The target is Ribonuclease P protein component 3, from Archaea.

Target sequence: MQHIYSAVDMRGIRNDYFKTVVSTEPNMGDYLALELTPETFSNRRSRIREANPDIVYAQGKDLSFNRQVLESPEIDVLSRPYPIDDTLARLASRNGTAFEICVAPLRSMRGYVRARHFQSLMKTIELALRRDVDIVITSGASSPMDVFTPRELVAFGVVLGMDYPQAKASVTAIPRAVLGVDSR

Starting binder: MERPKQLVEELNAAAPNDIGIVLKIMAAYEEFSKEERAALKKLLREHATSKEMVAMIFSFMKKVEKAEQ

This is the structural model for those sequences.
């Protein structure tokens, strides 16, 4: 179909819906992200040098580790940004670290676990909006059959408590700014 | 109206808790005409089998309509 909004998926694979895609796998997107885990975070400088990524993510774990991520200038995006409290949201805003809200984990969740995950995402979004933290909404697609469209990602943000302009910005202007690209 | 009917059929055929079809319906509602929206609402009330999924969709529809005022 067409590239609605000239949207950006900051976690996916190349497809016909998004003008720009960032992938964690080489050659699967327009740009490469390195995602650090709690296990690899201490080696982040050498891993960044070796991977030469266009952007760097770190996976959230707990309040203590998430603070460490948000204090680290090498990290552009906190993925799995939960748990988050008001102090961490203020830190993210001050340091310019974005939060990623990804649809993909919900595919593997059911029942009570899924309800708790929705609550976590809603709380993270509430704190991020209150403290003016950049939010990017992503599909997490690992195959063409897993792709969500830009309108589906916007709907996801609205369900989680964003208003329309905010949710739309989270797949357009905000990802472009976070990635450092300006599409004209 | 084939598109609203097809979406409700997909919803009823989907696995329980399939977030993908729910988001697809929500995205379609945003684009739909007034007539397509009315048809979708009627079909959801009369033919959808999952009350939880339907409730999420109706909650989203209210937010869309409020935002368009």
């Amino acid at each position: 179909m067409q590239h609605i909004y000239s949207a950006v998926d900051m976690r996916g694979i190349r497809n016909d819906y998004f003008k720009t895609v960032v992938s964690t796998e080489p050659n699967m997107g327009d740009y490469l992200a390195l995602e650090l885990t709690p296990e690899t975070f201490s080696n982040r400088r050498s891993r960044i040098r070796e991977a030469n990524p266009d952007i760097v993510y770190a996976q959230g774990k707990d309040l203590s580790f998430n603070r460490q991520v948000l204090e680290s200038p090498e990290i552009d995006v906190l993925s799995r940004p939960y748990p988050i409290d008001d102090t961490l949201a203020r830190l993210a805003s001050r340091n310019g670290t974005a939060f990623e809200i990804c649809v993909a984990p919900l595919r593997s969740m059911r029942g009570y676990v899924r309800a708790r995950h929705f609550q976590s995402l809603m709380k993270t979004i509430e704190l991020a909006l209150r403290r003016d933290v950049d939010i990017v909404i992503t599909s997490g697609a690992s195959s063409p059959m897993d792709v969500f469209t830009p309108r589906e990602l916007v709907a996801f943000g609205v369900v989680l408590g964003m208003d329309y302009p905010q949710a739309k910005a989270s797949v357009t202007a905000i990802p472009r700014a976070v990635l450092g690209v300006d599409s004209r | 109206m084939e598109r609203p009917k097809q979406l409700v059929e997909e919803l009823n055929a989907a696995a329980p808790n399939d977030i993908g079809i729910v988001l697809k319906i929500m995205a379609a509602y945003e684009e739909f005409s007034k007539e397509e929206r009315a048809a979708l609402k009627k079909l959801l009330r009369e033919h959808a089998t999952s009350k939880e999924m339907v409730a999420m969709i109706f909650s989203f529809m209210k937010k869309v309509e409020k935002a368009e005022q």

All structures and outcomes here are computed predictions, and none comes from an assay.

## Design 1: L23->M, E31->L

In binder helix 2, L23 rests against target F148, E152, A155 and F156, while E31 forms a salt bridge with target R151. According to the structural model, the pair greatly decreases binding. M23 reaches target V103 but leaves A155, and L31 touches target R151 without pairing with its charge. The lost bridge is a plausible cost, though the mutations are not separated.

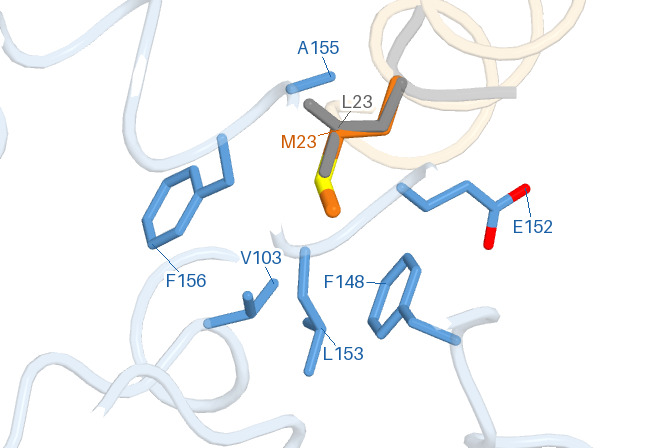
L23->M beside target V103, F148, E152, A155 and F156, with the old side chain gray, the new one orange and target residues blue. Here and below, any dashes link polar atoms that lie close in one sampled model; a bond that most other predictions lack is treated as absent in the text.

## Design 2: K51->P, I57->L

Both positions lie in helix 4 of the starting binder, and neither makes steady contact with the target. The predicted effect on binding: probable impairment. The replacements make no steady contact either, so contacts do not explain the result. Proline, which lacks a backbone NH, may disturb the helix.

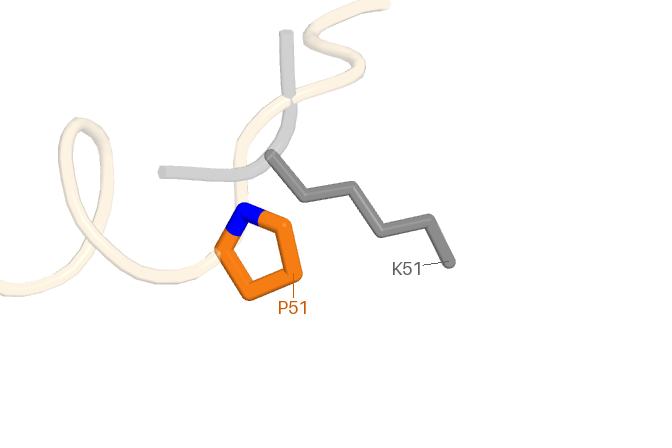
K51->P, with no target residue near enough to draw.

## Design 3: N17->D

Binder loop residue N17 lies against target R110 and makes a backbone hydrogen bond to R114. The N17->D change is predicted to help binding. D17 keeps both interactions, adds a salt bridge with target R110 and packs against R114. A negative charge likely suits these two arginines. This becomes the best design so far.

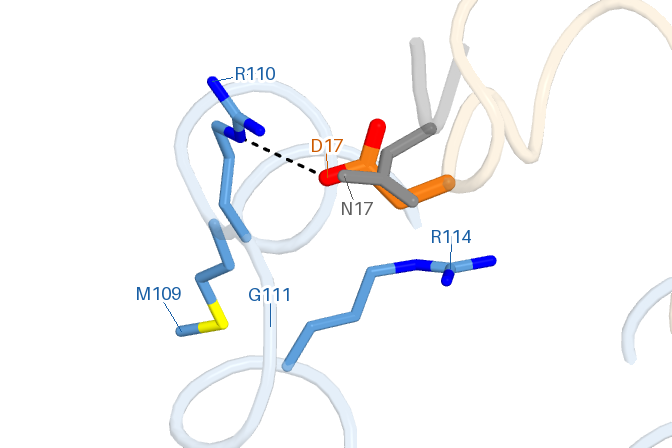
N17->D among target M109, R110, G111 and R114.

## Design 4: E30->M

E30, in binder helix 2, hydrogen-bonds to target Y5 and Y164 and forms a salt bridge with R151. In the model, the E30->M mutant looks like a step backward. M30 still touches target R151 and Y164, but the polar bonds vanish, and binder V64 loses target Y164. In this pose, nonpolar contact apparently does not repay the loss.

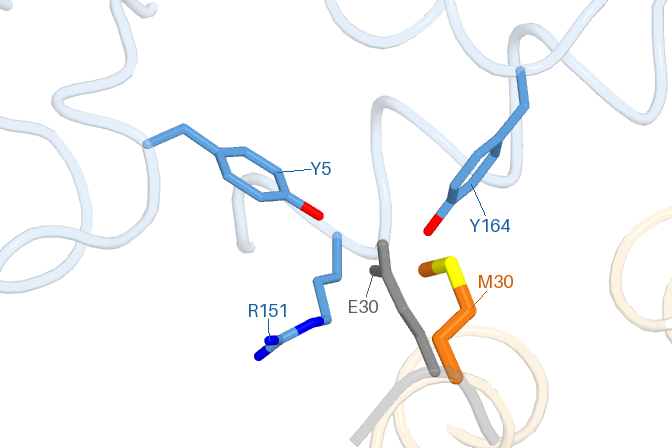
E30->M beside target Y5, R151 and Y164.

## Design 5: E30->M, K63->N

Binder E30, with its bonds to target Y5, R151 and Y164, now changes together with helix 4 residue K63, which leans on target V158. The computed verdict is improved binding.

The binder shifts its pose. M30 settles against target A155, V158 and Y164, and N63 touches target V159 and hydrogen-bonds to its backbone. Binder I19, L23 and E52 gain target R107, V103 and R114 respectively, while helix 2 gives up some contact with target E152 and A155. Since methionine alone fares worse, N63 probably favors a pose that gives M30 a more hydrophobic seat. Both mutations carry forward alongside D17.

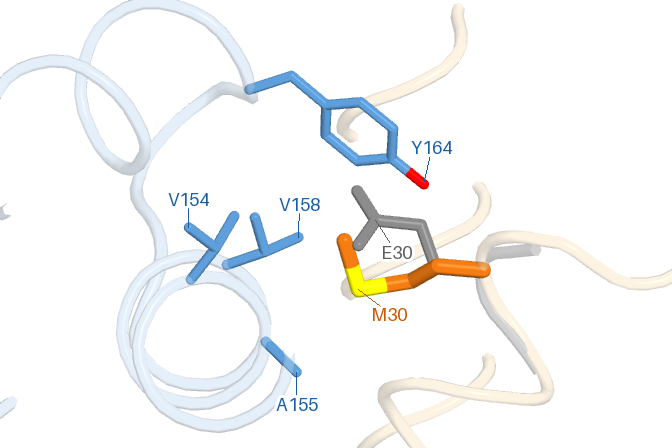
E30->M near target V154, A155, V158 and Y164, with the old binder laid onto the new pose.

## Design 6: F60->I

F60, in binder helix 4, sits against target F118 and V159. According to the structural model, F60->I sharply decreases binding. I60 retains only target V159, and the binder also loses the E52 bridge to target R114 and the packing of N63 against target V159. The shorter, branched side chain probably cannot span the gap to target F118.

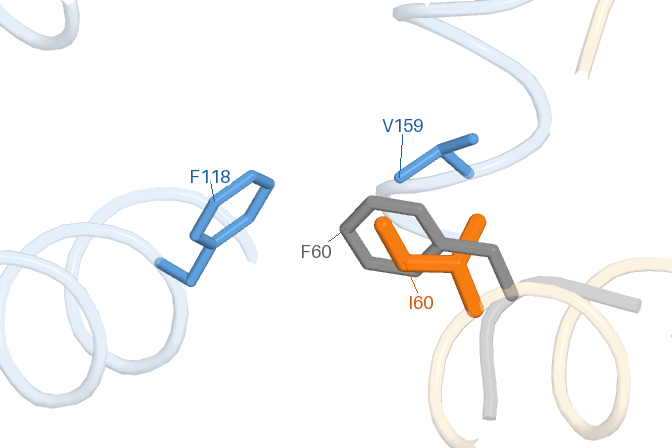
F60->I beside target F118 and V159.

## Design 7: P16->G, M53->W

Binder loop residue P16 grazes target R110 and R114, and M53 in helix 4 just reaches target R114. The modelled effect on binding: probably a wash. G16 has no steady contact and W53 lies against target R114, but binder D17 loses its backbone hydrogen bond to that arginine. Gain and loss may cancel, and neither mutation is kept.

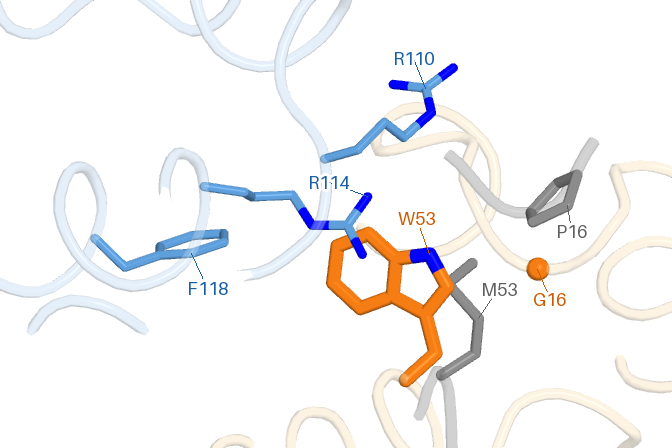
M53->W and P16->G with target R110, R114 and F118.

## Design 8: P16->S, E31->L, A67->T

Binder P16 brushes target R110 and R114, E31 pairs with target R151, and A67 in helix 4 skims target V158, M162 and D163. The combined change is predicted to hurt binding badly. S16 and T67 make no steady contact, L31 cannot form the bridge, and binder N63 stops packing against target V159. A new bridge from binder D18 to target R107 apparently fails to compensate. As in design 1, losing E31 is a reasonable suspect.

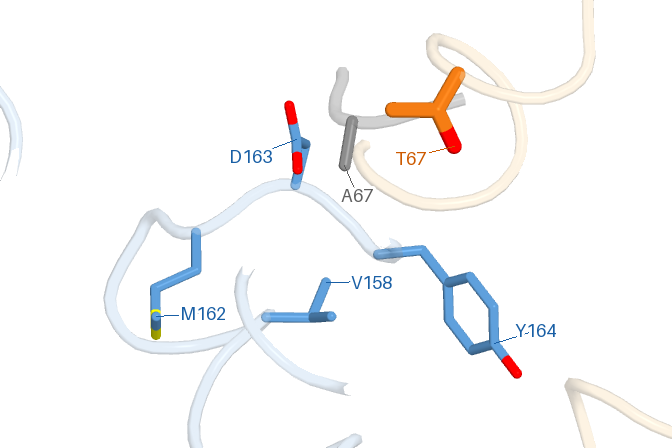
A67->T near target V158, M162, D163 and Y164.

## Design 9: L23->V, F60->H, A67->N

Binder L23 contacts target V103, F148 and F156, F60 contacts target F118 and V159, and A67 sits lightly by target V158, M162 and D163. Honestly, this mutant looks like a large step backward in the prediction. The model cannot place the binder reliably, so there are no new contacts to read. Shrinking one hydrophobic anchor while making another more polar may remove too much packing.

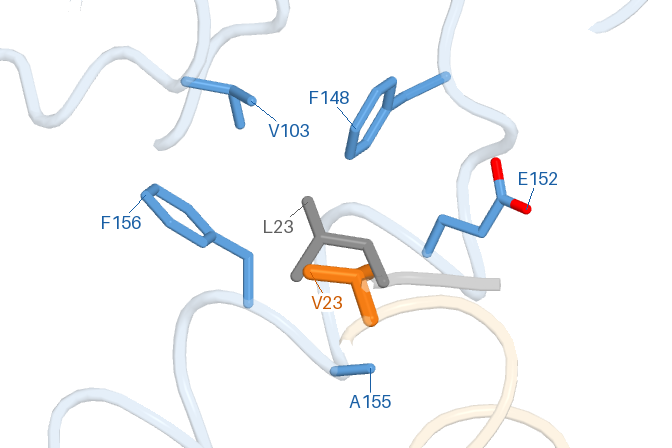
L23->V with target V103, F148, E152, A155 and F156.

## Design 10: L23->F, E52->K, A67->G

Binder L23 nestles against target V103, F148 and F156, and A67 has only glancing contacts. E52, in helix 4, hydrogen-bonds to the backbone of target G111 and pairs with R114. The predicted verdict is much reduced binding. F23 trades target V103 for F118 and V159, while K52 and G67 hold no steady contact. Reversing a charge beside target R114 is probably costly, though the bulkier ring or a helix-loosening glycine could contribute.

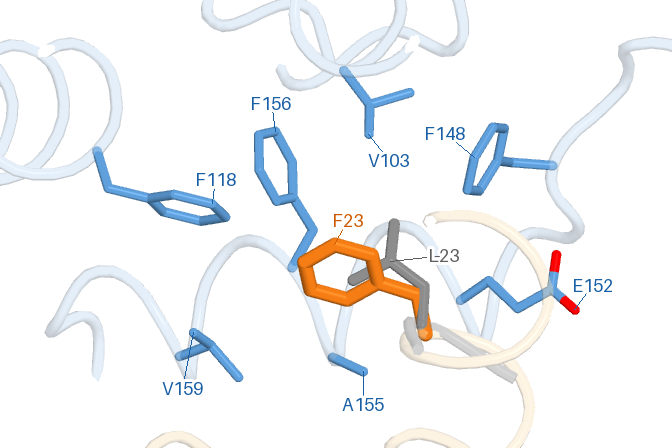
L23->F among target V103, F118, F148, F156 and V159.

## Design 11: A27->T, E31->M

In binder helix 2, A27 fits against target R151 and E152, and E31 bridges to that same arginine. According to the structural model, these mutations strongly decrease binding. T27 loses target E152, M31 hardly reaches target R151, and binder I19 leaves target R107. Removing E31 again accompanies a large drop, although the branched threonine may also fit poorly.

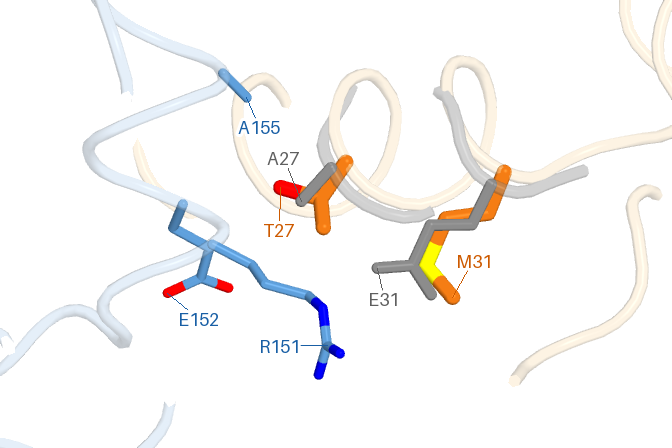
A27->T and E31->M beside target R151, E152 and A155.

## Design 12: D17->N, A39->E, M56->E

Binder D17 touches target R110 and makes a backbone hydrogen bond to R114. A39 in helix 3 has no steady contact, and M56 in helix 4 rests on target F118. The computed effect on binding: probable improvement.

N17 preserves the loop contacts, and E39 does not engage the target. E56 takes over the salt bridge to target R114 from binder E52, and binder I19 gains target V103. Position 56 may be better placed to pair with the arginine, but no variant isolates it. D17 has no bridge to target R110 in the shifted pose, so reverting it may cost little. All three mutations enter the best design so far.

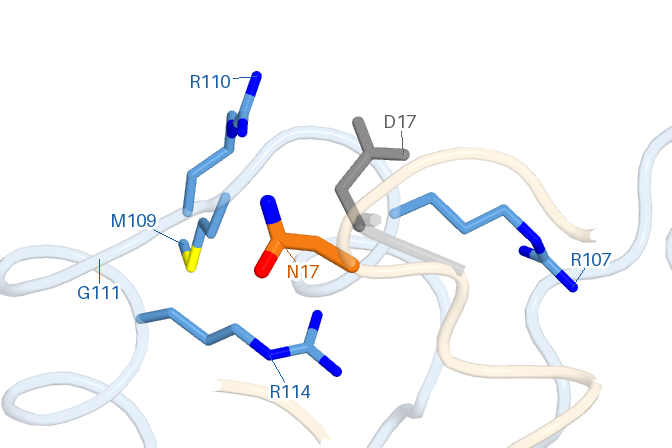
D17->N among target R107, M109, R110, G111 and R114.

## Design 13: D18->E

Binder loop residue D18 makes only faint contact with target R114. The D18->E change is predicted to be neutral for binding. The longer E18 forms a salt bridge with target R107, while binder I19 loses its contact there. One interaction seems to replace another, and D18 stays.

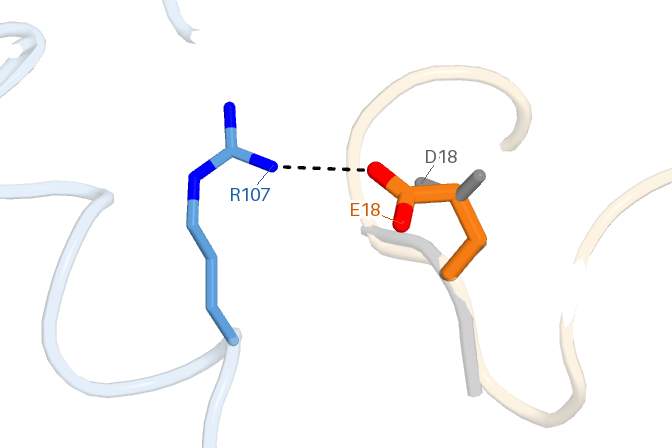
D18->E beside target R107.

## Design 14: N63->G, V64->E

Binder N63 touches target V159 and bonds to its backbone, while its neighbor V64 grazes target V158 and V159. As modelled, the mutant looks like a step backward. G63 loses both interactions, E64 only brushes target V158, and binder E31 loses its packing against target R151. The missing side chain and a charge placed near nonpolar valines are both plausible causes.

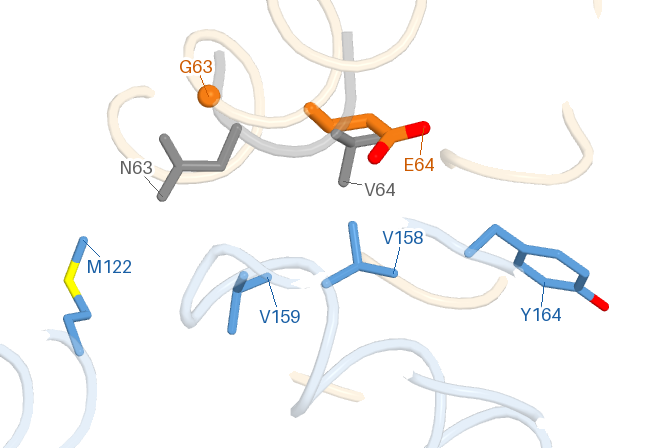
N63->G and V64->E near target M122, V158, V159 and Y164.

## Design 15: N17->Y, E52->D, N63->I

Binder N17 contacts target R110 and R114, while E52 and N63 hydrogen-bond to the backbones of target G111 and V159 respectively. The model's verdict is essentially unchanged binding. Y17 keeps the backbone bond and spreads across target R110, G111 and R114. D52 loses contact, and I63 touches target V159 without a hydrogen bond. Extra packing may offset the lost bonds. None of the mutations is kept.

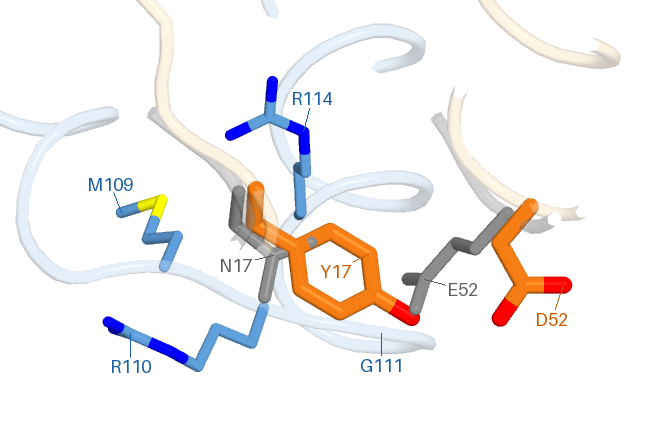
N17->Y and E52->D with target M109, R110, G111 and R114.

## Design 16: F60->I

Binder F60 still lies against target F118 and V159, now with E56 a helical turn away. According to the structural model, F60->I decreases binding here too. I60 again misses target F118, and although binder V64 gains target V158, E31 loses packing against target R151. The repeated result suggests that the aromatic contact matters in both backgrounds.

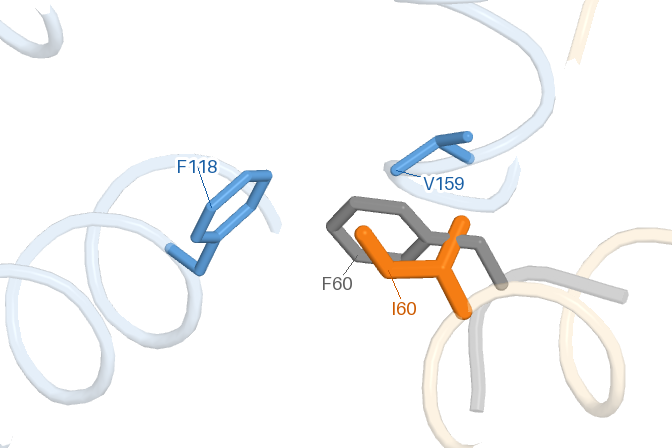
F60->I with target F118 and V159.

## Design 17: M30->K, E52->D

Binder M30 sits on target A155, V158 and Y164, and E52 bonds to the backbone of target G111. The predicted effect on binding: probable severe impairment. K30 exchanges its packing for a hydrogen bond to the backbone of target V158, and D52 loses contact. The pose shifts, moving binder I19 and L23 off target V103 and onto F118. Because E52->D is tolerated in design 15, a lysine on the hydrophobic patch is the likelier cause.

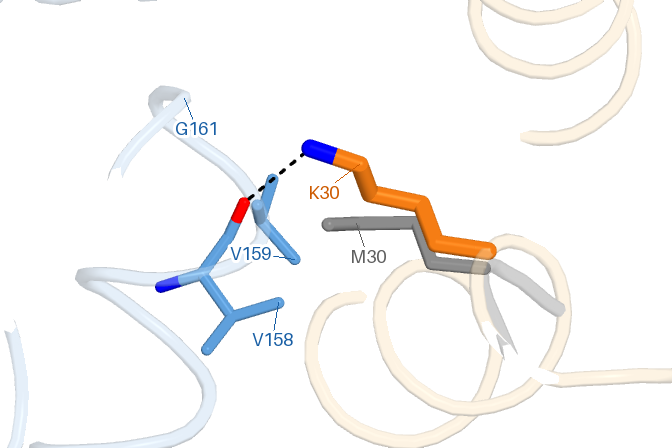
M30->K near target V158, V159 and G161, with the old binder laid onto the new pose.

## Design 18: E52->Q, E56->Y, A67->Y

Binder E52 bonds to target G111, E56 pairs with target R114, and A67 skims target V158, M162 and D163. The triple change is predicted to hurt binding greatly. Q52 loses contact and Y56 only grazes target F118. Y67 gains target D163, Y164 and P165, but binder I19 leaves target V103, L106 and R107. Contact gained at one end of the interface apparently cannot replace the charge pairing and packing lost at the other.

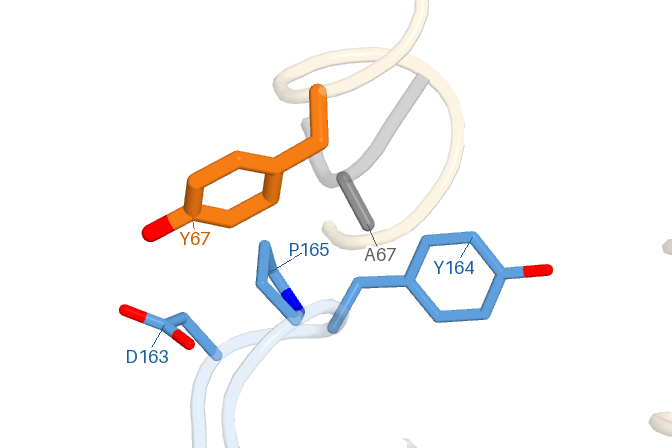
A67->Y beside target D163, Y164 and P165, with the old binder laid onto the new pose.

## What the predictions favor

Design 12 is the best overall, with a confidently modelled interface and far better predicted binding than the start. Its net mutations are E30->M, A39->E, M56->E and K63->N.

Final binder: MERPKQLVEELNAAAPNDIGIVLKIMAAYMEFSKEERAELKKLLREHATSKEMVAEIFSFMKNVEKAEQ

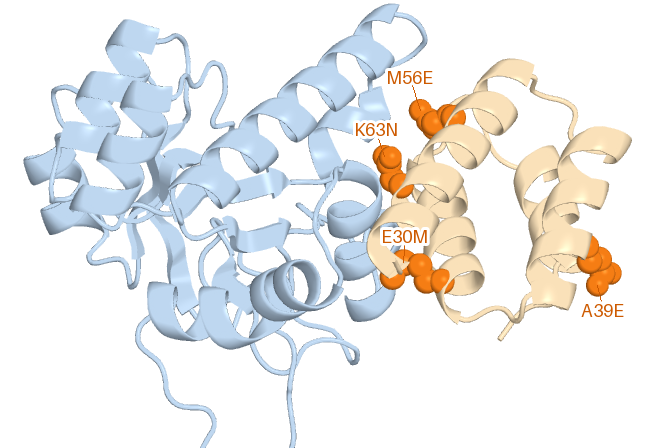
The final complex, with the target pale blue, the binder pale orange and side chains that differ from the start as orange spheres.

The predictions favor a hydrophobic center built from binder helices 2 and 4. I19 covers target V103, L106 and R107, and L23 meets target V103, F148 and F156. M26 rests on target V159, and the small A27 fits against target R151 and E152. An aromatic F60 reaching target F118 has the most direct support. M30 suits target A155, V158 and Y164 in the pose adopted when N63 joins it and bonds to the backbone of target V159.

Around that center, the model favors acidic side chains facing the target's arginines, with E31 at target R151 and E56 at target R114, plus a glutamate at binder position 52 long enough to reach target G111. Binder position 17 is more permissive, keeping its backbone bond as asparagine, aspartate or tyrosine.

The predictions argue against isoleucine at binder position 60 and, from combined mutations only, against nonpolar replacements for E31 or lysine at 30 or 52. They give little reward to a new contact that displaces an existing one.